# Mutations in a minibinder against a bacterial DUF427 domain-containing protein

The target was a bacterial DUF427 domain-containing protein.

Target sequence: MKAVLKDIVLAESDHTEVVEKNQYFPREDVKVEYLKKSDKQYTCPWKGEATYYHIDTGDEHMDNGAWSYEDPKEKAKNIAGHVCFEKKLVME

Starting binder sequence: GEEDDERFEEKRQLFHDRIMYAEQRGNEEMADRLIDAYMENADSDKSVQEMMEIYEAIIEAVENQ

In silico complex, binder last:
Amino acid sequence: MKAVLKDIVLAESDHTEVVEKNQYFPREDVKVEYLKKSDKQYTCPWKGEATYYHIDTGDEHMDNGAWSYEDPKEKAKNIAGHVCFEKKLVME
Amino acid sequence: GEEDDERFEEKRQLFHDRIMYAEQRGNEEMADRLIDAYMENADSDKSVQEMMEIYEAIIEAVENQ
């Protein structure tokens, strides 16, 4: 599974967690240098508070193109610290 | 396609709204039952269409008992 923006690989993993049809990448498989914290706020009723990121590769930019649950609620602990991307960026 | 992605997101948001509504009314048992029913029926090999039907079926089954 990969996350790609304009030919730049943001993440690649064989060990993603799938939650609500979204691919959650283990943090160690993500190029976090391309992620800049956003001030966007969202709280999922059962996953908890989401942290959003802008994606910036130098040449390309996408506002709020990625998110993570750094301290999720109990039923979502399997994705703690994992990074998810906008679906259009994700491919096999 | 893109139309299916929008419909999926709409169904997912409706499901989240029902959990929040139950919590706001102090009905944590119903909120937990909605979430547990999702966890029991959701699977990575389900299609987008199957998942939309699952969201709808859970709301119907849990809230109309």
């Amino acid at each position: 599974m990969k996350a790609v923006l304009k030919d730049i690989v943001l993440a690649e993993s064989d060990h993603t967690e799938v939650v609500e049809k979204n691919q959650y990448f283990p943090r160690e498989d993500v190029k976090v240098e391309y992620l800049k914290k956003s001030d966007k706020q969202y709280t999922c009723p059962w996953k908890g508070e989401a942290t959003y990121y802008h994606i910036d590769t130098g040449d390309e930019h996408m506002d709020n193109g990625a998110w993570s649950y750094e301290d999720p609620k109990e039923k979502a602990k399997n994705i703690a610290g994992h990074v998810c991307f906008e679906k259009k960026l994700v491919m096999e | 396609g893109e139309e299916d992605d929008e419909r999926f997101e709409e169904k997912r948001q409706l499901f989240h709204d029902r959990i929040m509504y139950a919590e706001q009314r102090g009905n944590e048992e119903m909120a937990d039952r909605l979430i547990d029913a999702y966890m029991e029926n959701a699977d990575s090999d389900k299609s987008v269409q199957e998942m939309m039907e699952i969201y709808e079926a859970i709301i119907e089954a849990v809230e109309n008992q």

All structures and effects on binding were a model's predictions, presumably reasonable but not measured.

## I to M at position 19 and K to D at position 46

With I to M at position 19 and K to D at position 46, predicted binding came out weaker than for the starting binder, which remained the working design. Binder I19, in helix 1, had rested against target P45, and the backbone of loop residue K46 had hydrogen-bonded to target K21. The mutant could not be placed reliably, and neither mutation could be blamed alone.

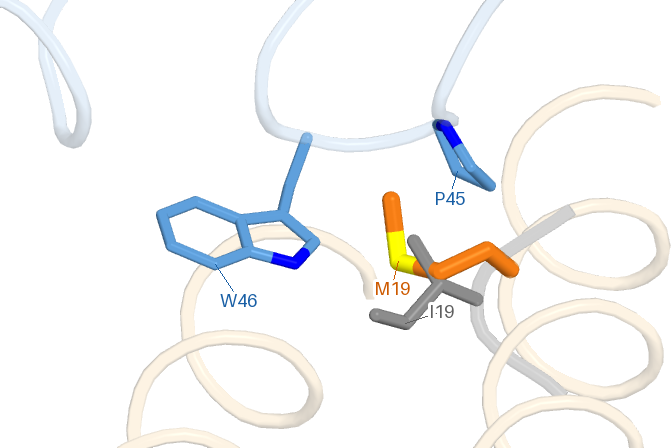
I to M at position 19 near target P45 and W46, with the old side chain gray, the new one orange and target residues blue. Dashes in these pictures mark polar contacts in a single prediction; the discussion ignores those that don't recur across predictions.

## Q to V at position 13

When Q to V at position 13 was modelled, it came out level with the working design and was not kept. In helix 1, Q13 had only grazed target Y42 and valine made no lasting contact, so little appeared to be at stake.

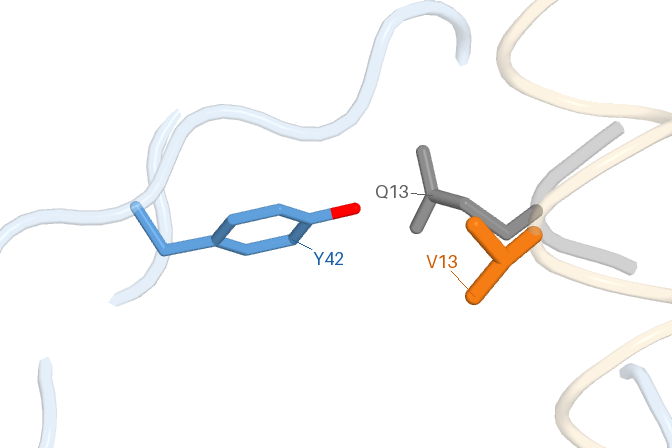
Q to V at position 13, beside target Y42.

## Y to P at position 38

With Y to P at position 38, the target was expected to be held more weakly, and tyrosine stayed. In helix 2, Y38 had lain against target E20 and W46 and hydrogen-bonded to the E20 backbone. The mutant had no reliable placement. Proline removed the aromatic side chain and, lacking a backbone NH, may also have disrupted the helix.

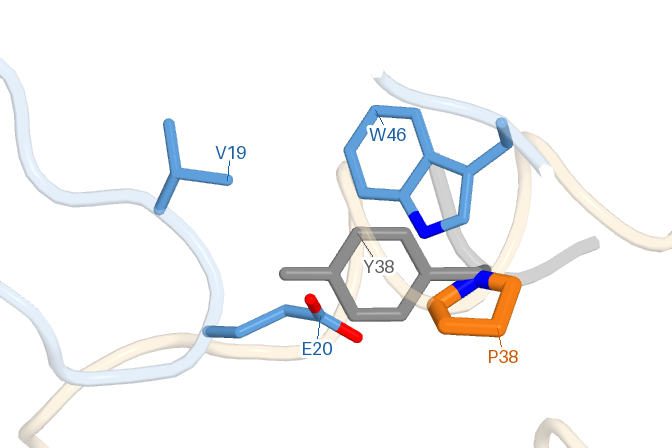
Y to P at position 38, laid onto the earlier design's pose, with target V19, E20 and W46.

## I to L at position 35

Once I to L at position 35 was introduced, the predicted interaction weakened, and the mutant was dropped. I35, in helix 2, had fitted against target W46 and K75. Leucine has the same volume but branches farther from the backbone, so shape may have mattered, although the mutant's placement was too uncertain to show how.

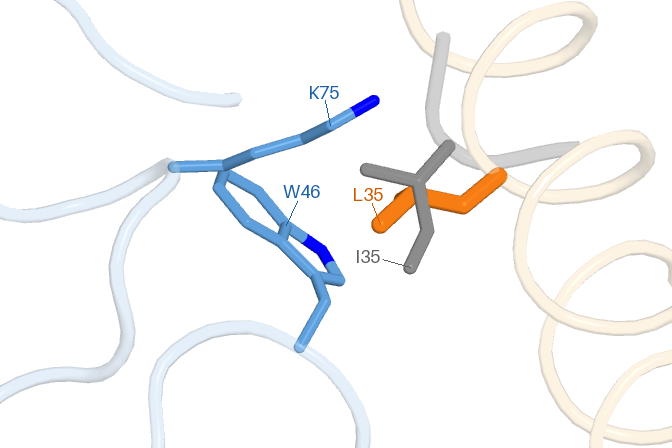
I to L at position 35, with target W46 and K75.

## M to A at position 20

The computed outcome of M to A at position 20 was a gain in binding, and this mutant became the working design. In helix 1, M20 had pressed against target P45, which alanine scarcely reached. Binder I19 gained contact with target W46, binder E23 formed a salt bridge with target K73, and binder M39 moved from target W46 to K75. Removing bulk possibly let the neighbouring residues settle better.

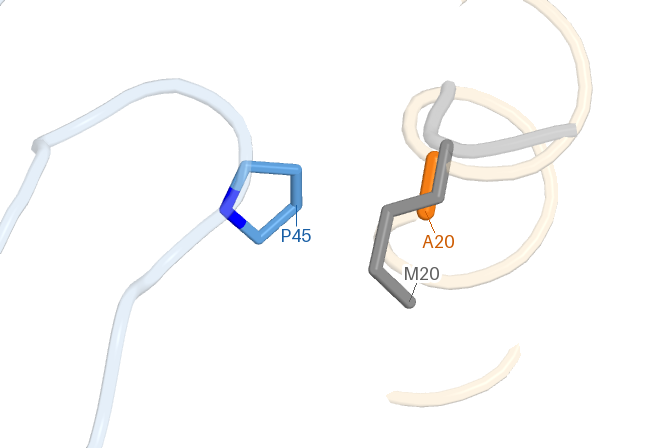
M to A at position 20, beside target P45.

## A to V at position 20 and E to Q at position 23

For the mutant with A to V at position 20 and E to Q at position 23, predicted engagement remained steady, and neither mutation was retained. Binder V20 restored fuller contact with target P45, while Q23 exchanged the salt bridge to target K73 for a hydrogen bond to the P45 backbone. The two effects could have been small or could have cancelled.

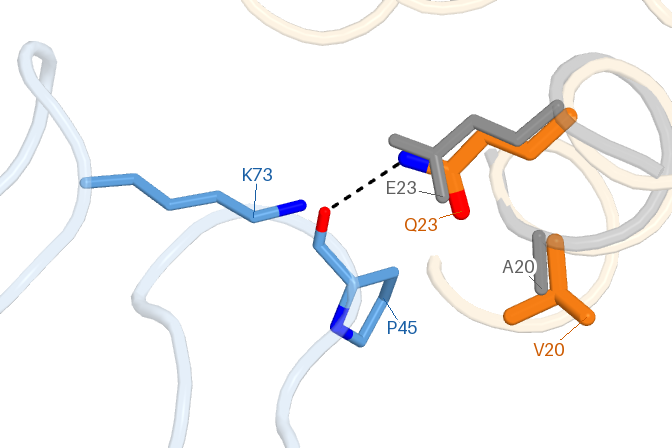
E to Q at position 23 and A to V at position 20, with target P45 and K73.

## E to N at position 60

With E to N at position 60, computed binding came out about equal to the working design, which was left unchanged. Neither side chain at this helix 3 position made a persistent target contact, consistent with the charge being dispensable.

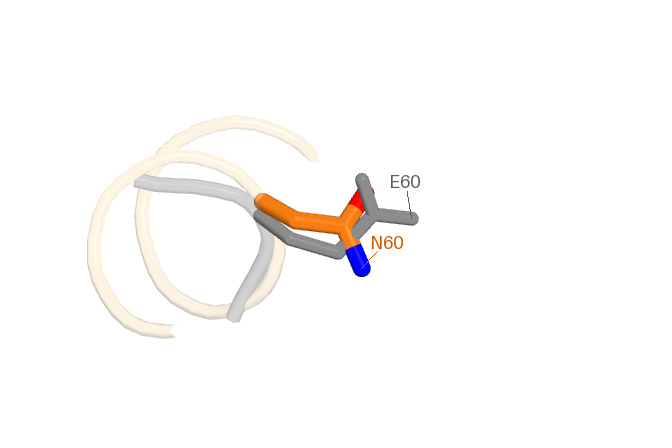
E to N at position 60, with no target residue close enough to draw.

## Y to F at position 55

When Y to F at position 55 was modelled, it fell behind the working design and was discarded. Y55, in helix 3, had both touched and hydrogen-bonded to target E20. Phenylalanine keeps the ring but lacks the hydroxyl, which suggested that the bond mattered, though no dependable complex was obtained for the mutant.

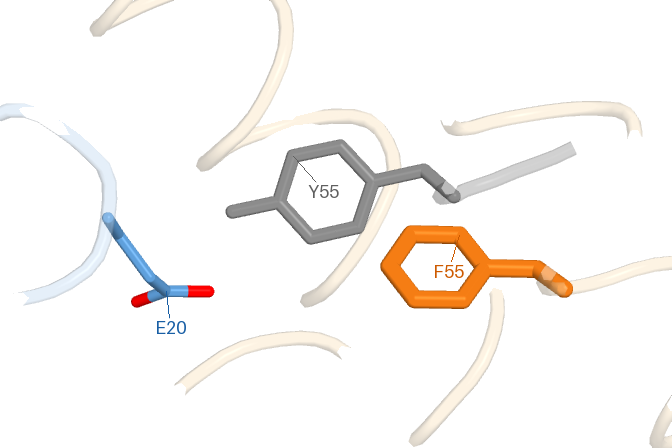
Y to F at position 55, laid onto the earlier design's pose, with target E20.

## A to L at position 20

After A to L at position 20, the target was predicted to be held more weakly, so alanine stayed. Leucine sat against target P45, and binder H16 and M39 gained contacts with target Y42 and W46, respectively. However, two contacts that had arrived with alanine disappeared: binder I19 with target W46, and binder E23 with target K73. Like methionine, leucine seemed to reach P45 at its neighbours' expense.

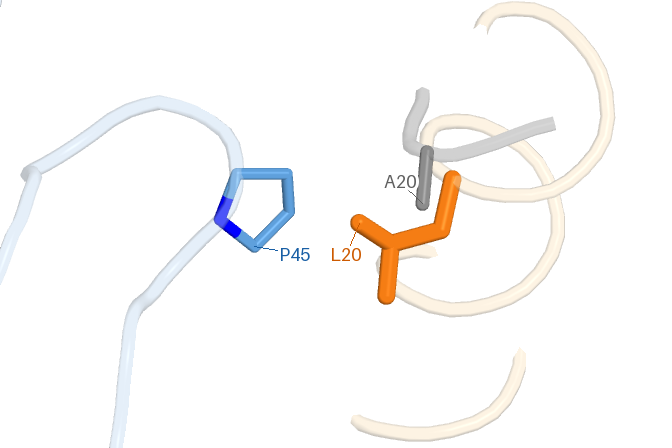
A to L at position 20, beside target P45.

## I to V at position 35

Once I to V at position 35 was introduced, the modelled interaction strengthened, and valine was carried forward. It met target W46 and K75 just as isoleucine had, so the contacts alone did not explain the gain. Together with the leucine result, this suggested a preference for a compact side chain branched near the backbone.

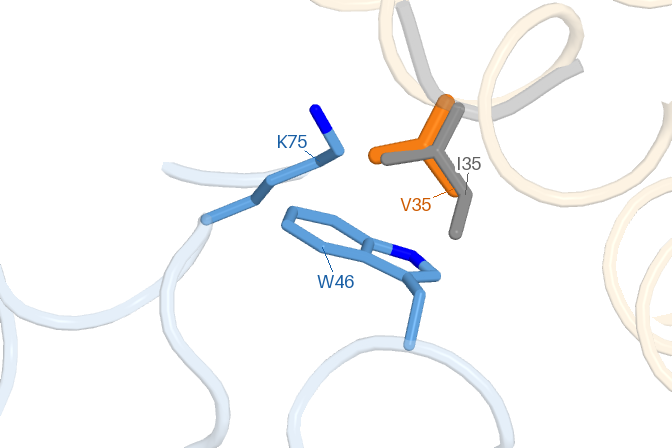
I to V at position 35, with target W46 and K75.

## E to R at position 9 and D to L at position 32

The predicted outcome of E to R at position 9 and D to L at position 32 was a large loss of binding, and both were rejected. Charge reversal in helix 1 removed the salt bridge from E9 to target K87, while L32 in helix 2 touched target K75 as aspartate had. The binder shifted, and its R12 and H16 lost contacts with target E20.

New contacts from binder F15 and M39 to target W46, and binder Y38 to target E20, did not compensate. Each mutation removed a negative charge near a target lysine, so either could have contributed.

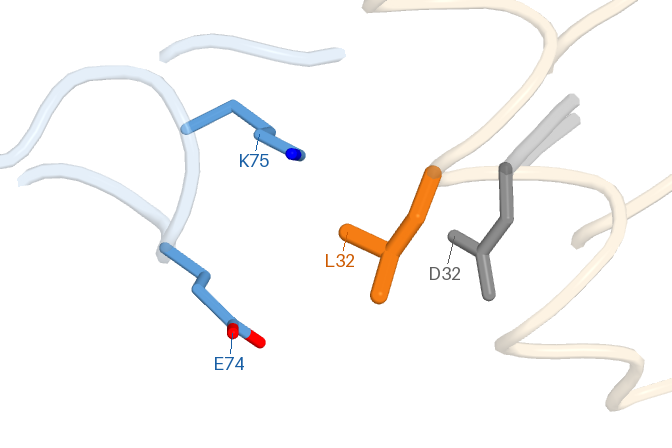
D to L at position 32, with target E74 and K75.

## Y to L at position 38 and A to I at position 61

For the mutant with Y to L at position 38 and A to I at position 61, predicted engagement intensified, and both mutations were kept. Binder L38 gave up the hydrogen bond to the target E20 backbone but still lay against E20 and W46. Binder H16 traded its packing against target E20 for packing and a hydrogen bond with target W46. I61, in helix 3, made no lasting target contact, so L38 was the likelier cause, but it was not tested alone.

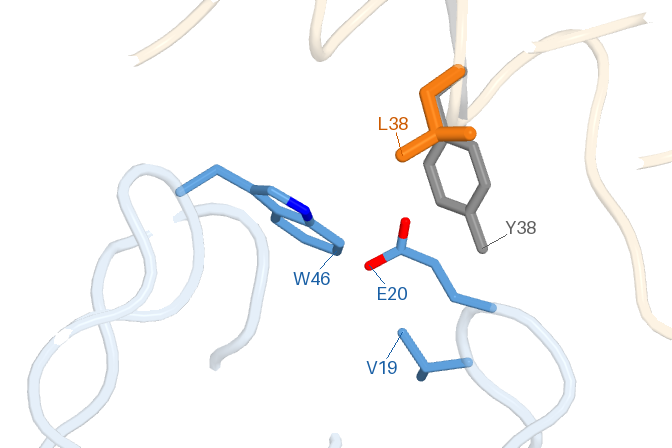
Y to L at position 38, with target V19, E20 and W46.

## E to Q at position 23

With E to Q at position 23 alone, predicted binding came out stronger, and glutamine joined the working design. A hydrogen bond to the target P45 backbone again replaced the salt bridge with target K73. Unlike glutamate, glutamine can donate to a backbone carbonyl, which may have been worth more than pairing with a flexible lysine. Binder V20 had perhaps masked this benefit earlier, although other positions had also changed since.

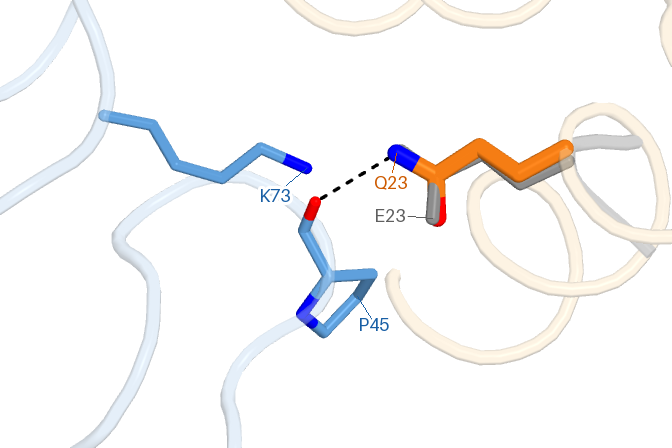
E to Q at position 23, with target P45 and K73.

## V to N at position 48

When V to N at position 48 was modelled, it came out far behind the working design and was dropped. Both side chains merely brushed target K21, but binder Y55 lost its packing against target E20. The direct contacts did not explain so large an effect; polar asparagine, a poor helix former, may have unsettled helix 3, which carried both positions.

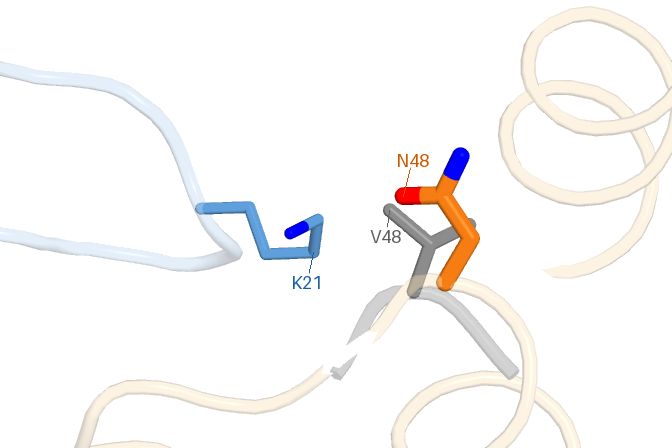
V to N at position 48, beside target K21.

## Q to M at position 23 and S to P at position 44

With Q to M at position 23 and S to P at position 44, the target was expected to be held more weakly, and neither was adopted. Binder M23 touched target P45 without the hydrogen bond, and P44 preserved the loop's contact with target V18. Binder F8 gained contact with target E20, while binder D32 left target K75. The missing bond or a stiffer loop could have been responsible.

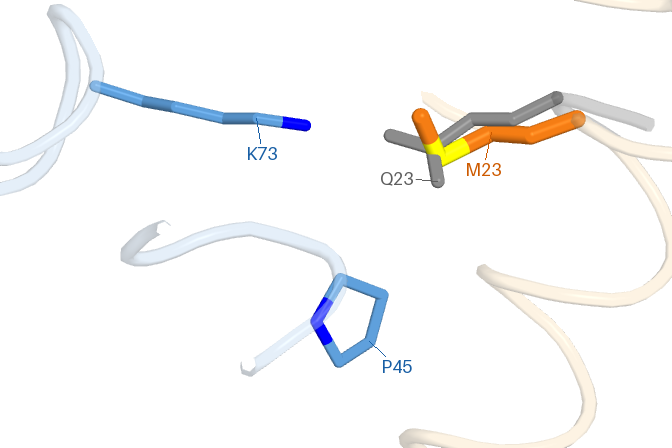
Q to M at position 23, with target P45 and K73.

## D to Y at position 36

Once D to Y at position 36 was introduced, the computed interaction weakened, so aspartate stayed. Its salt bridge from helix 2 to target K75 was lost, and tyrosine found no stable partner. Binder D32 also lost touch with that lysine, although binder M39 reached target W46. Negative charge appeared more useful here than aromatic bulk.

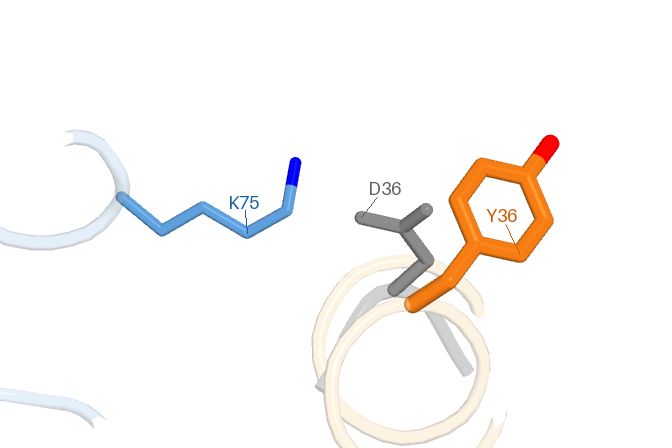
D to Y at position 36, with target K75.

## R to K at position 12 and M to L at position 39

The predicted outcome of R to K at position 12 and M to L at position 39 was a gain in binding, and both entered the working design. In helix 1, K12 kept contact with target E20 without arginine's close approach to the like-charged target K47. In helix 2, L39 reached both target W46 and K75, where methionine had met only K75. Binder F8 also gained contact with target E20. Reduced repulsion, fuller nonpolar contact or both could have helped.

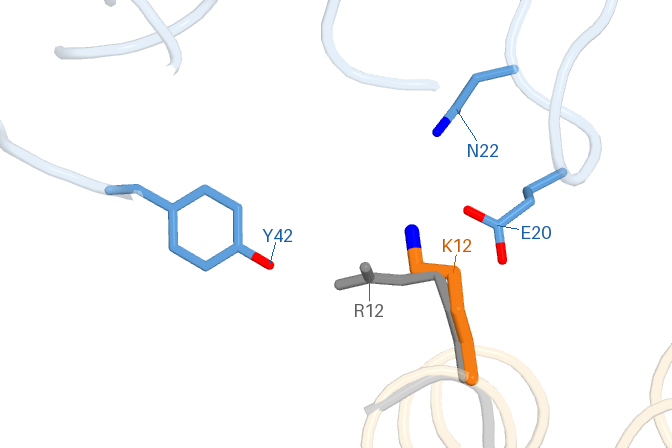
R to K at position 12, with target E20, N22 and Y42.

## R to Q at position 25 and Y to F at position 55

For the mutant with R to Q at position 25 and Y to F at position 55, predicted engagement faded sharply, and the pair was rejected. Position 25, in helix 1, had no persistent target contact in either form, whereas F55 lost tyrosine's hydrogen bond and packing with target E20.

Binder H16 and I19 also lost packing against target W46, and binder L38 against target E20. New contacts from binder A20, D32 and A42 did not make up the difference. The earlier single mutant pointed to the missing hydroxyl, without excluding a contribution from Q25.

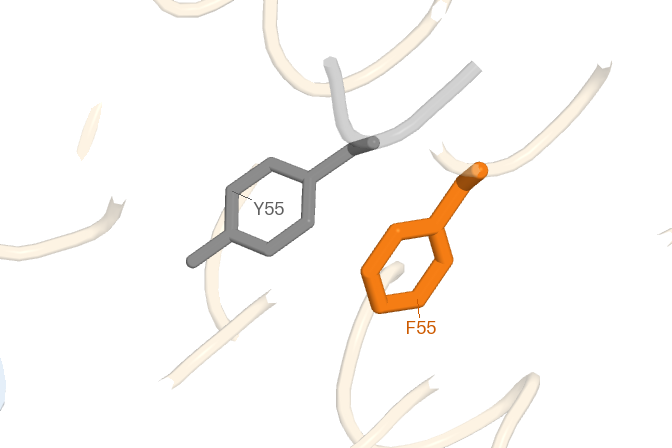
Y to F at position 55, with the old binder laid onto the new pose and no target residue close enough to draw.

## L to M at position 34 and S to A at position 44

With L to M at position 34 and S to A at position 44, predicted binding came out about equal to the working design, and neither was kept. Position 34, in helix 2, had no lasting target contact before or after. Binder A44 touched target V18 as serine had, suggesting that the hydroxyl was unnecessary. Binder L39 lost contact with target K75 at no evident net cost.

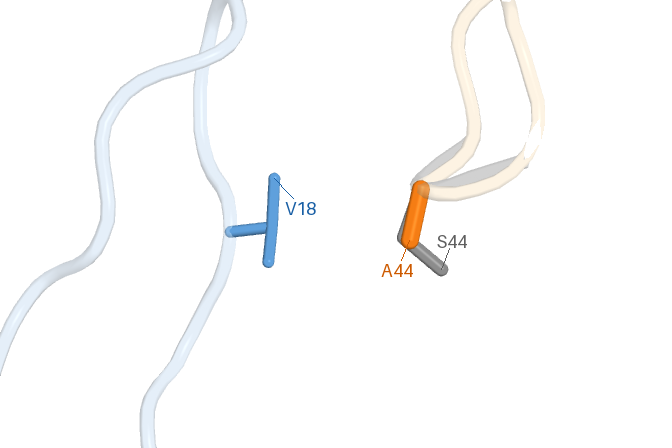
S to A at position 44, beside target V18.

## The final design and what the predictions favored

The best design carried K12, A20, Q23, V35, L38, L39 and I61, and its predicted binding was far stronger than that of the starting binder.

Final binder sequence: GEEDDERFEEKKQLFHDRIAYAQQRGNEEMADRLVDALLENADSDKSVQEMMEIYEAIIEIVENQ

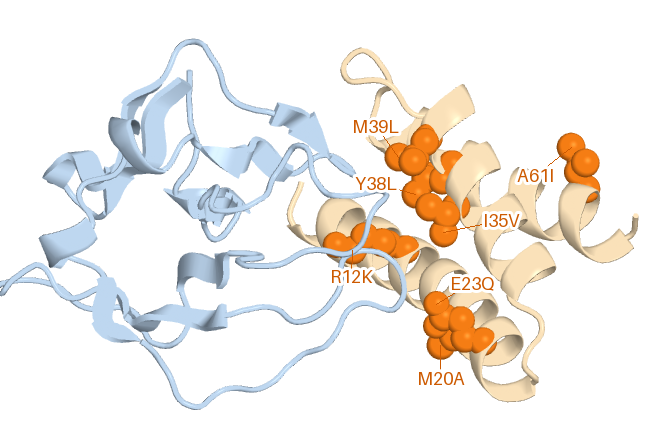
The final complex, with the target pale blue, the binder pale orange and side chains that differ from the start as orange spheres.

The predictions favored a binder that surrounded target E20, with hydrogen bonds from H16 and Y55 and packing from F8, K12 and L38. Around target P45 and W46, they favored modestly sized aliphatic side chains at binder positions 19, 35, 38 and 39, a small residue at 20, and a hydrogen-bond donor at 23 for the P45 backbone. An acidic binder residue at 36 suited target K75. Binder F8, M51 and the K46 backbone met target K21, and binder S44 met target V18. The support for K12, L38, L39 and I61 came only from paired mutations.

The predictions disfavored removing the binder's Y55 hydroxyl, or placing a bulky residue at 20, leucine at 35, tyrosine at 36, proline at 38 or asparagine at 48. They also argued against jointly replacing the acidic residues at binder positions 9 and 32, which faced target lysines.